Fitting a minibinder to a DUF3127 domain

This site poses a mixed chemical problem. Its strands and loops present aromatic rings among basic and acidic side chains, so a binder must cover nonpolar surface while accommodating the charges beside it. The target is a DUF3127 domain-containing protein from Bacteroidota, and the binder has 63 residues. Every structure and binding outcome here is computed, not measured.

Target sequence: MALTIKGKVVKILPLQQGEGRNGIWKKQSFIIETLDYYPKKICLMAWNERTDIVSSLSINDEVTVECSIESREFNDRWYTDVRALNISRNIPSSTPSSIESDQSQSEPASSPQPPTEATDIQDDNDLPF

Starting binder: SRAYEEAARAFRGMSESDYLELRRKIRAARSEAARRRVMREFMGFFGGNEAMFEDFMRQVLAQ

Predicted complex (target, then binder):
């Protein structure tokens, strides 16, 4: 399930990485503060390739973060992950566009992804002269 | 085992051999640095959730 949260970046934690049993992993967390009357701080974590979206952030940036929230139970405790999937900067709009001209239908077909690029082909691009 | 079954439900993708090796390395770790190395090695099973790893480690060491 994807959610969106708006806020101001107040902290960016260091990139962490390691070579695990499932391959190399990367993790970077950052904290935003919501913009409502009673601001709250939310810690979001980017995982693996998603860490690239954090590299362009700066403190005090106003952002909209598309995130996924999932909880897992272990030892009678619930652990919640808030994963950052995408980030965009909130630039105050001065355009006279009265329409949110958003993809209000959200395009679930925006990525009828062709099969994953399993480019395990041996590159056999022999050119005959 | 029942302990592995609970771990398998919580940490998707963990084989029993991974579970046993994780347990062994946790019990062998004698320092915070050693524990963090174990955590980094197995972090993929925990999806980056360090608190969850710490809870698992405490459970292993309490046995």

At the start, binder helices 2 and 3 approach target Arg21, helix 3 also meets Trp25 and Trp47, and helix 4 lies against Arg72, Phe74 and Tyr79. Every swap is in the binder, and each candidate is compared with the parent sequence, the best design so far.

1. Binder Asn49, in the loop before helix 4, hydrogen-bonds to target Asp81. Does N49F weaken the binder's hold? Prediction: No, the hold is about the same, and the parent stays. The ring lies against target Glu70, Arg72, Tyr79, Thr80 and Asp81. This broader packing may only offset the hydrogen bonds lost here and between binder Asp55 and target Asn75.

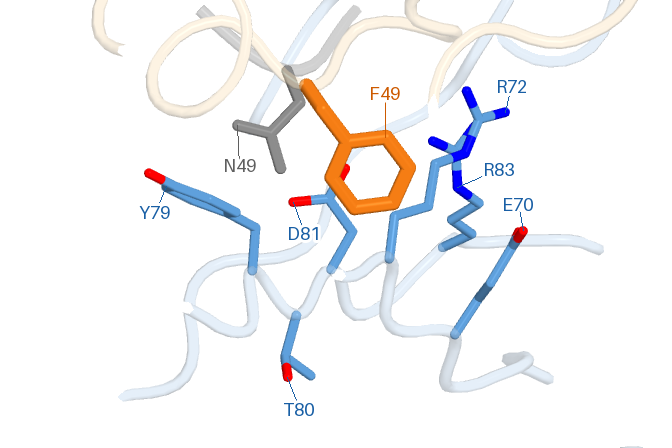
N49F near target Glu70, Arg72, Tyr79 and Asp81, with the old side chain gray, the new one orange and target residues blue. Dashes in these pictures mark polar contacts in a single prediction; only those that persist from model to model count as bonds in the text.

2. Binder Phe45, in helix 3, rests against target Arg21 and Asn22. Is the F45Y version a better binder than the parent sequence? Prediction: No, they are on par, and Phe45 stays. Tyrosine keeps the contact with Arg21 but not Asn22, and its hydroxyl apparently finds no useful partner.

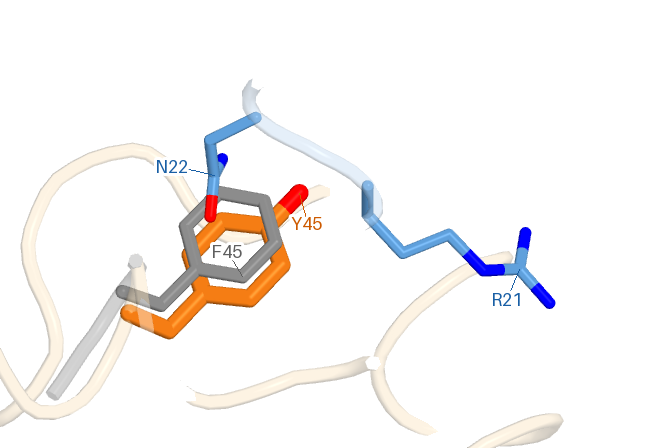
F45Y beside target Arg21 and Asn22.

3. Binder Phe56, in helix 4, packs against target Phe74. What impact does F56W have on binding strength? Prediction: Strength is essentially unaffected, so the swap is dropped. Tryptophan still meets Phe74, while binder Phe11 loses touch with it, suggesting that the larger ring merely redistributes the packing.

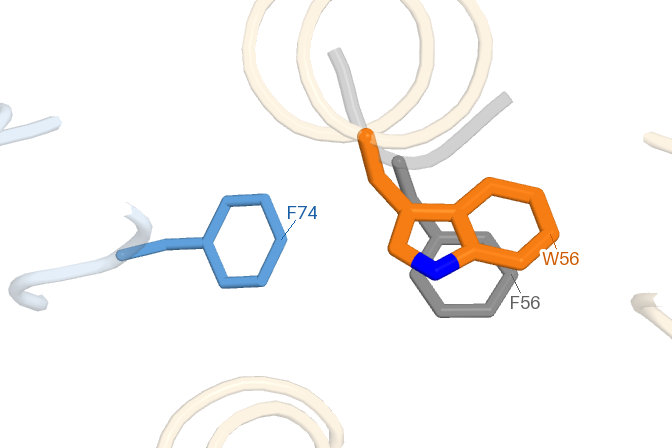
F56W beside target Phe74.

4. In helix 3, binder Arg40 lies against target Trp25 and hydrogen-bonds to it through the backbone, while Phe45 touches target Arg21 and Asn22. Do R40D and F45Q together loosen the hold? Prediction: No, the hold becomes firmer, and this candidate becomes the parent sequence. Asp40 keeps both Trp25 interactions, and Gln45 only grazes target Arg21 and Arg72. Elsewhere, binder Glu21 pairs with target Arg21, Asn49 reaches target Tyr79, and Glu50 hydrogen-bonds to target Gln16. A more negative helix may suit this basic surface, but neither swap can be credited alone.

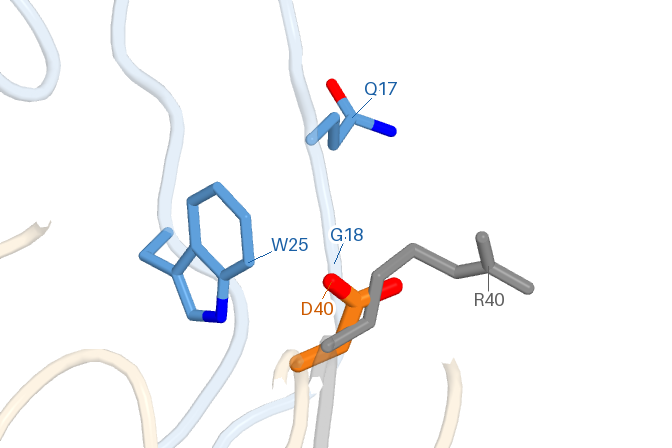
R40D near target Gln17, Gly18 and Trp25.

5. Binder Phe11, in the loop after helix 1, touches target Phe74. Does F11Y make a better binder? Prediction: No, it is a poorer binder and is set aside. Tyrosine still meets Phe74, but binder Asn49 loses its packing with target Tyr79. The hydroxyl may be awkward to bury, though the contacts offer no clear explanation.

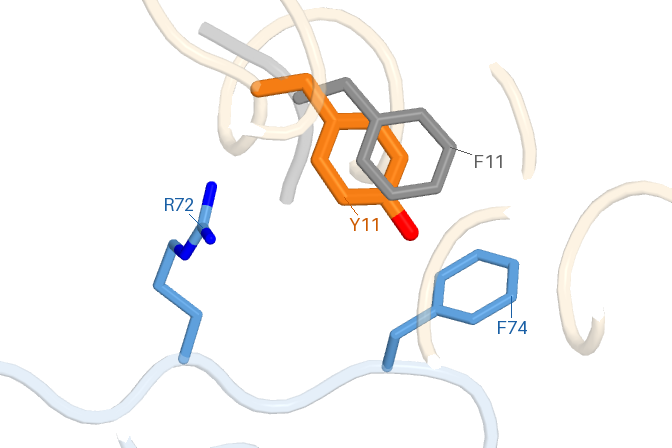
F11Y near target Arg72 and Phe74.

6. Binder Arg36, in helix 3, only brushes target Gln16. How does R36Q affect binding strength? Prediction: Strength is about unchanged, and Arg36 remains. Glutamine makes no lasting contact with the target, so the positive charge here seems dispensable.

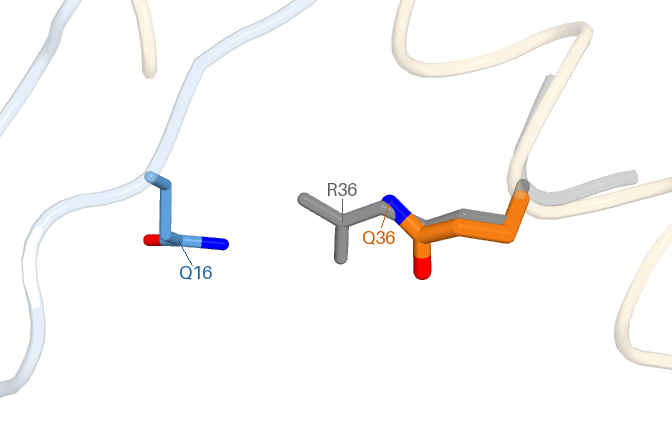
R36Q near target Gln16.

7. Binder Met52, in helix 4, sits against target Arg72, Phe74 and Tyr79. Does M52I reduce the hold? Prediction: No, the hold is much the same, and the parent stands. The shorter, branched isoleucine meets Arg72 and Tyr79 but misses Phe74, and binder Asn49 slips off Tyr79. The remaining nonpolar contact appears sufficient.

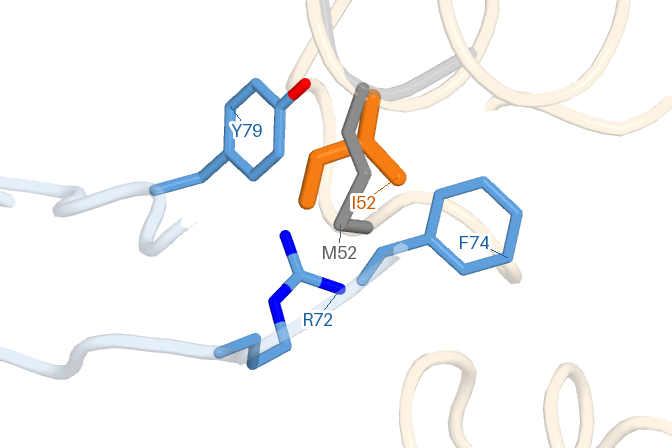
M52I among target Arg72, Phe74 and Tyr79.

8. Binder Gln59, in helix 4, skims target Phe74 and Asn75. Is the Q59E version the better binder? Prediction: No, the two are level, and Gln59 stays. Glutamate is equally peripheral, and its charge gains no partner, which probably explains the indifference.

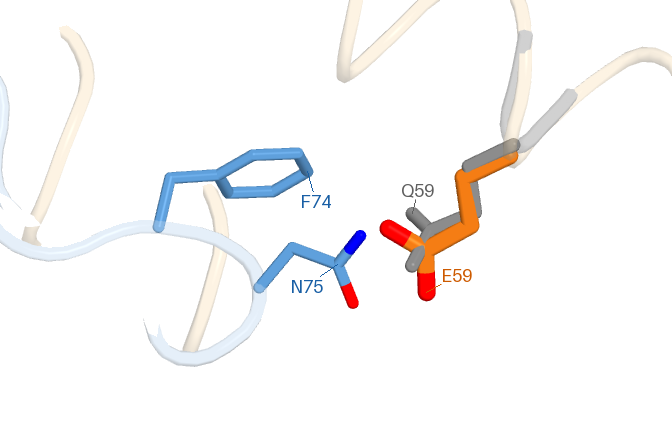
Q59E near target Phe74 and Asn75.

9. Binder Glu50, in helix 4, forms a salt bridge with target Lys27 and a hydrogen bond with Gln16. What does E50Q do to binding strength? Prediction: Strength hardly changes, and the parent is kept. Glutamine makes only glancing contact with either residue. Exposed polar pairs compete with water, so these may contribute little.

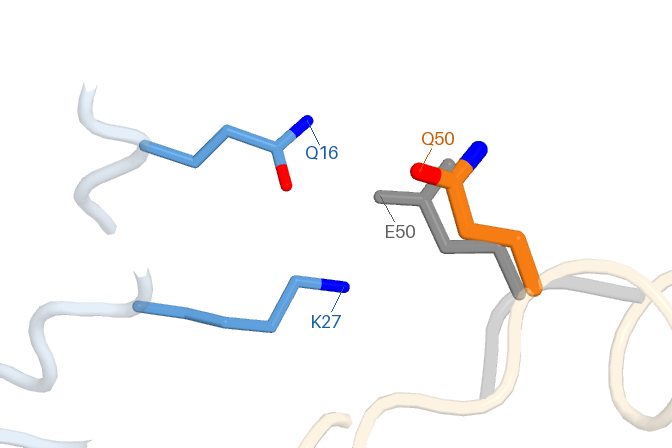
E50Q near target Gln16 and Lys27.

10. Binder Glu21, in helix 2, forms a salt bridge with target Arg21. Does E21R weaken the hold? Prediction: No, the hold is roughly unaffected, and Glu21 stays. The two arginines now sit close together, binder Glu41 loses its bridge to the target arginine, and binder Lys25 is no longer near it. Flexible side chains may be rearranging to absorb the charge reversal.

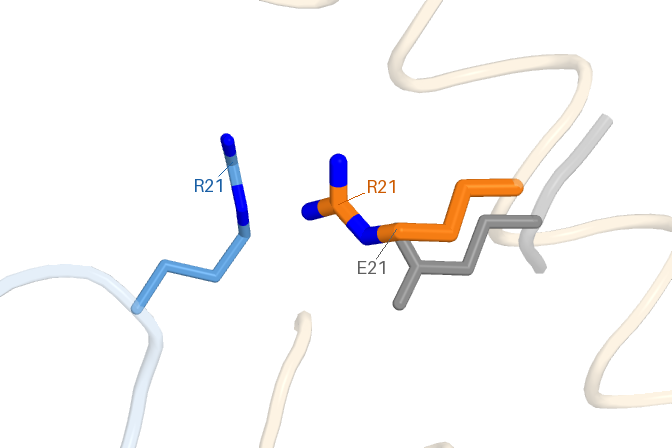
E21R beside target Arg21.

11. Binder Ala10 in helix 1 and Phe56 in helix 4 both contact target Phe74. Do A10T and F56L together yield a better binder? Prediction: No, it is comparable, and neither swap is retained. Both new residues touch Phe74, and Thr10 also reaches target Arg72 and hydrogen-bonds to the backbone of target Glu73. These gains may be cancelled as binder Met52 leaves Phe74 and Asn49 leaves target Tyr79.

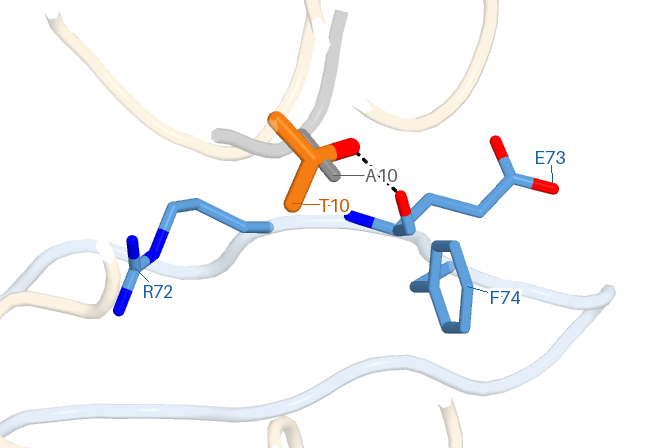
A10T near target Arg72, Glu73 and Phe74.

12. Binder Asp18, in helix 2, bridges to target Arg21, while Gln59 grazes target Phe74 and Asn75. What is the impact of D18S with Q59E? Prediction: Binding strength stays about level, and the parent continues. Ser18 scarcely reaches Arg21, and Glu59 settles against Phe74. Since Q59E alone made little difference, the Asp18 bridge looks expendable, perhaps because other acids lie nearby.

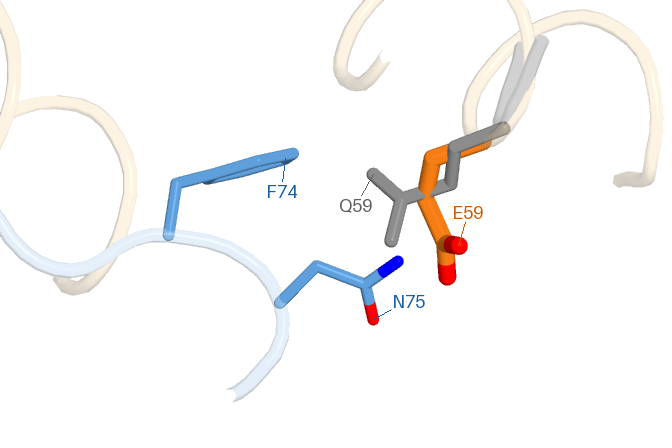
Q59E beside target Phe74 and Asn75.

13. Binder Gly47, in the loop after helix 3, lightly touches target Met45, Trp47, Arg72 and Asp81. Binder Asp55, in helix 4, packs against target Phe74 and Tyr79 and hydrogen-bonds to Asn75 and Tyr79. Do G47S and D55E reduce the hold? Prediction: No, the hold is similar, and both are dropped. Ser47 keeps the same faint contacts. The longer Glu55 retains Phe74 and Asn75 but exchanges Tyr79 for a salt bridge with target Arg77, apparently an even trade.

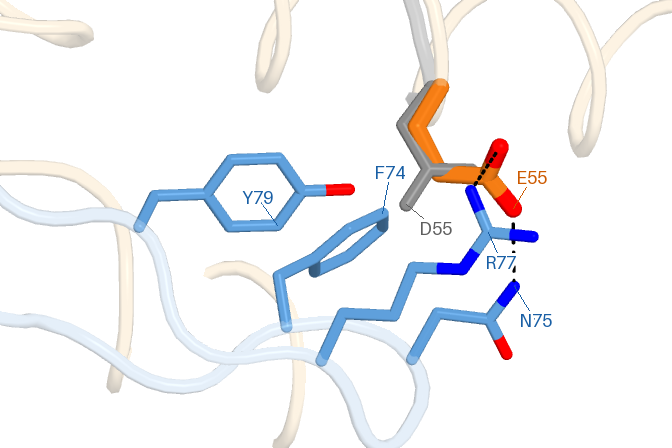
D55E among target Phe74, Asn75, Arg77 and Tyr79.

14. Binder Asn49 now rests against target Tyr79 and Asp81, hydrogen-bonding to the latter. Is the N49L version better than the parent sequence? Prediction: Yes, it is the better binder and becomes the parent. Leucine packs against target Arg72, Tyr79 and Asp81. Binder Arg12 also reaches Arg72, the backbone hydrogen bond to Arg72 shifts from binder Phe46 to Gln45, and hydrogen bonds to target Lys27 and Gln16 disappear. Leucine may fit the tyrosine ring and the arginine's hydrocarbon stem well enough to outweigh those losses, whereas the bulkier phenylalanine only broke even in an earlier parent.

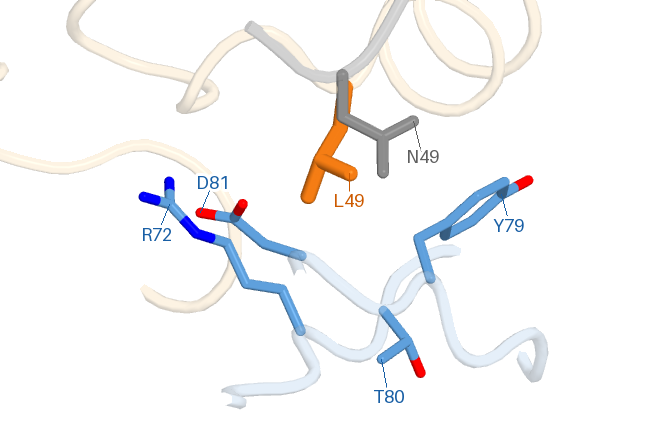
N49L among target Arg72, Tyr79, Thr80 and Asp81.

15. Binder Met43, in helix 3, lies against target Trp25, Lys27 and Trp47, and Leu49 against target Arg72, Tyr79 and Asp81. How do M43S and L49F affect binding strength? Prediction: Strength decreases, so the parent stands. Ser43 touches and hydrogen-bonds to Trp25 but no longer reaches Lys27 or Trp47. Phe49 spreads onto target Glu70, Ser71 and Thr80, while binder Arg12 leaves Arg72 and Glu41 loses its bridge to target Arg21. Lost methionine packing is a plausible cause, but the ring may share responsibility.

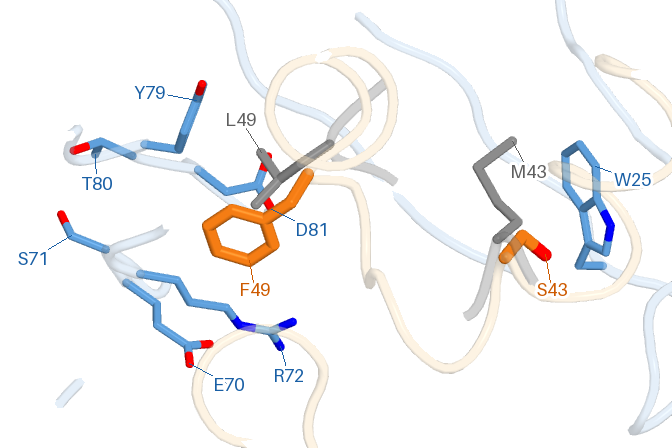
M43S and L49F near target Trp25, Arg72, Tyr79 and Asp81.

16. Binder Lys25, in helix 2, sits near the like charge of target Arg21. Does K25E weaken the hold? Prediction: Yes, the hold is greatly reduced, and Lys25 stays. Glutamate does form a salt bridge with Arg21, while binder Arg12 loses its packing on target Arg72. These contacts do not explain so large a drop. Possibly the lysine balances the binder's own Asp18, Glu21 and Glu41.

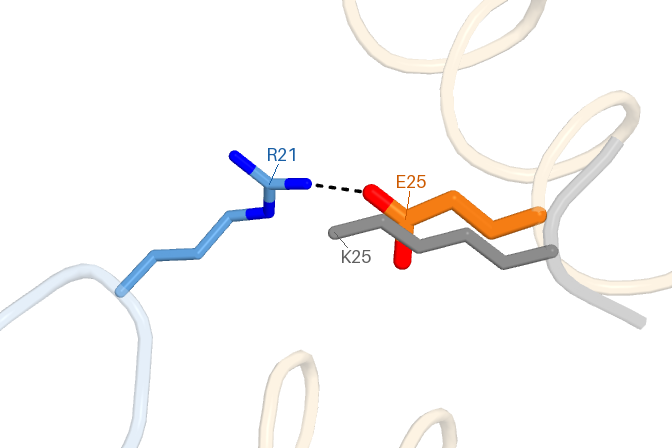
K25E beside target Arg21.

17. Binder Arg36 makes only a passing contact with target Gln16. Does R36W give a better binder? Prediction: No, it is far poorer and is discarded. The binder finds no reliable placement on the target, so new contacts cannot be assigned. Since glutamine was tolerated here, the bulky ring is a likelier cause than the missing charge.

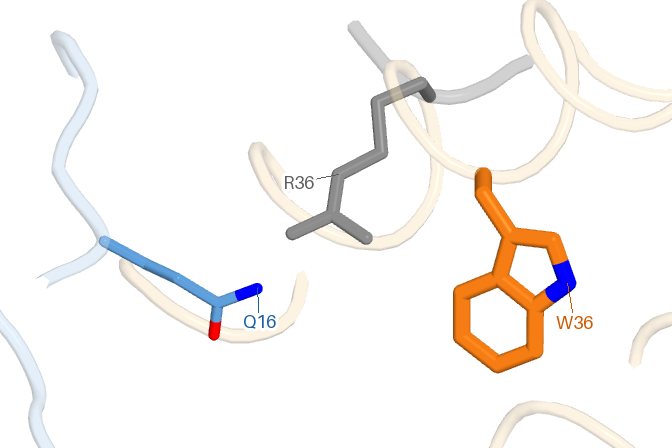
R36W with target Gln16.

18. In helix 3, binder Arg36 grazes target Gln16, and Asp40 meets target Trp25 through packing and a backbone hydrogen bond. What impact do R36Y and D40F have together? Prediction: Binding strength falls sharply, and the parent remains. Tyr36 has no stable target contact, and Phe40 touches Trp25 without the hydrogen bond. Binder Glu41 and Gln45 lose their backbone bonds to target Arg21 and Arg72, and binder Phe42 leaves Arg21. The rings may displace helix 3, though their separate effects are unknown.

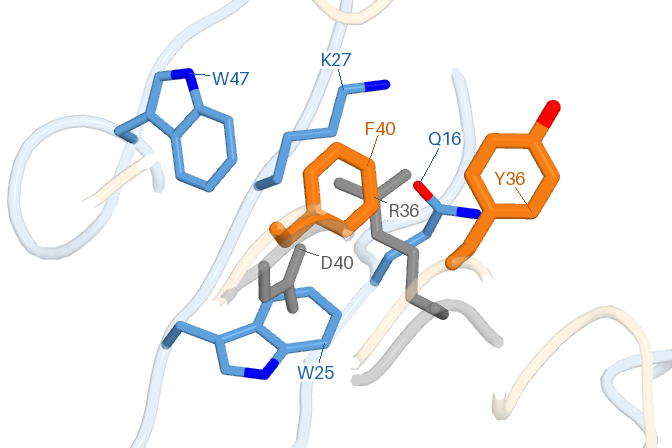
R36Y and D40F near target Gln16, Trp25, Lys27 and Trp47.

19. In helix 4, binder Glu50 pairs with target Lys27, and Phe56 touches target Phe74. Do E50Y and F56M reduce the hold? Prediction: Yes, severely, and neither is kept. No dependable bound arrangement emerges. Earlier candidates tolerated glutamine at 50 and tryptophan or leucine at 56, so tyrosine's bulk is a reasonable suspect, but methionine cannot be cleared.

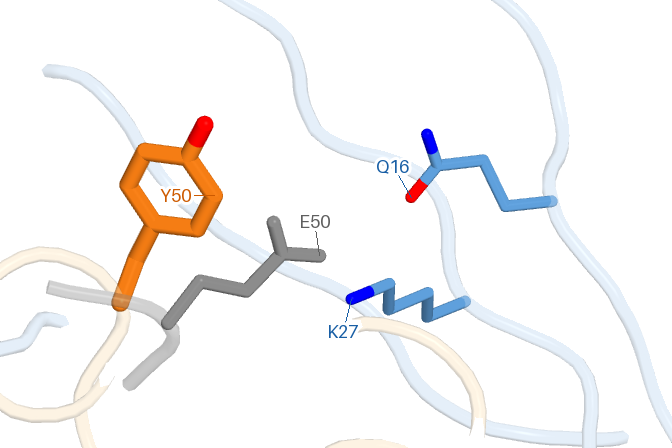
E50Y with target Gln16 and Lys27.

The best design is candidate 14, which carries R40D, F45Q and N49L. It is predicted to bind far better than the starting binder, with a confidently modelled interface.

Final binder: SRAYEEAARAFRGMSESDYLELRRKIRAARSEAARRRVMDEFMGQFGGLEAMFEDFMRQVLAQ

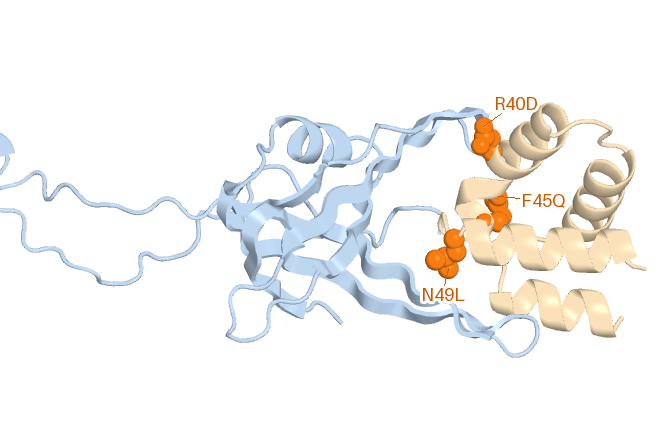
The final complex, with the target pale blue, the binder pale orange and side chains that differ from the start as orange spheres.

What does this target want? The predictions favor nonpolar cover for target Arg72, Phe74 and Tyr79, supplied by binder Ala10, Leu49, Ala51, Met52 and Phe56. Leucine at 49 is the clearest single gain, while 52 and 56 accept some other hydrophobic residues. An acid at 55 supplies polar contacts along the edge of this patch.

In helix 3, the predictions favor Asp40 and Gln45 as a pair, with Met43 against target Trp25 and Trp47 and backbone hydrogen bonds to target Arg21, Trp25 and Arg72 intact. The salt bridges from binder positions 18, 21 and 50 appear individually dispensable.

The predictions disfavor tyrosine at binder position 11, glutamate in place of Lys25 despite its inviting salt bridge, and tryptophan at 36. They also argue against the pairs M43S with L49F, R36Y with D40F, and E50Y with F56M. Overall, they favor well-fitted nonpolar side chains in the core, with polar residues left in place of large rings around the rim.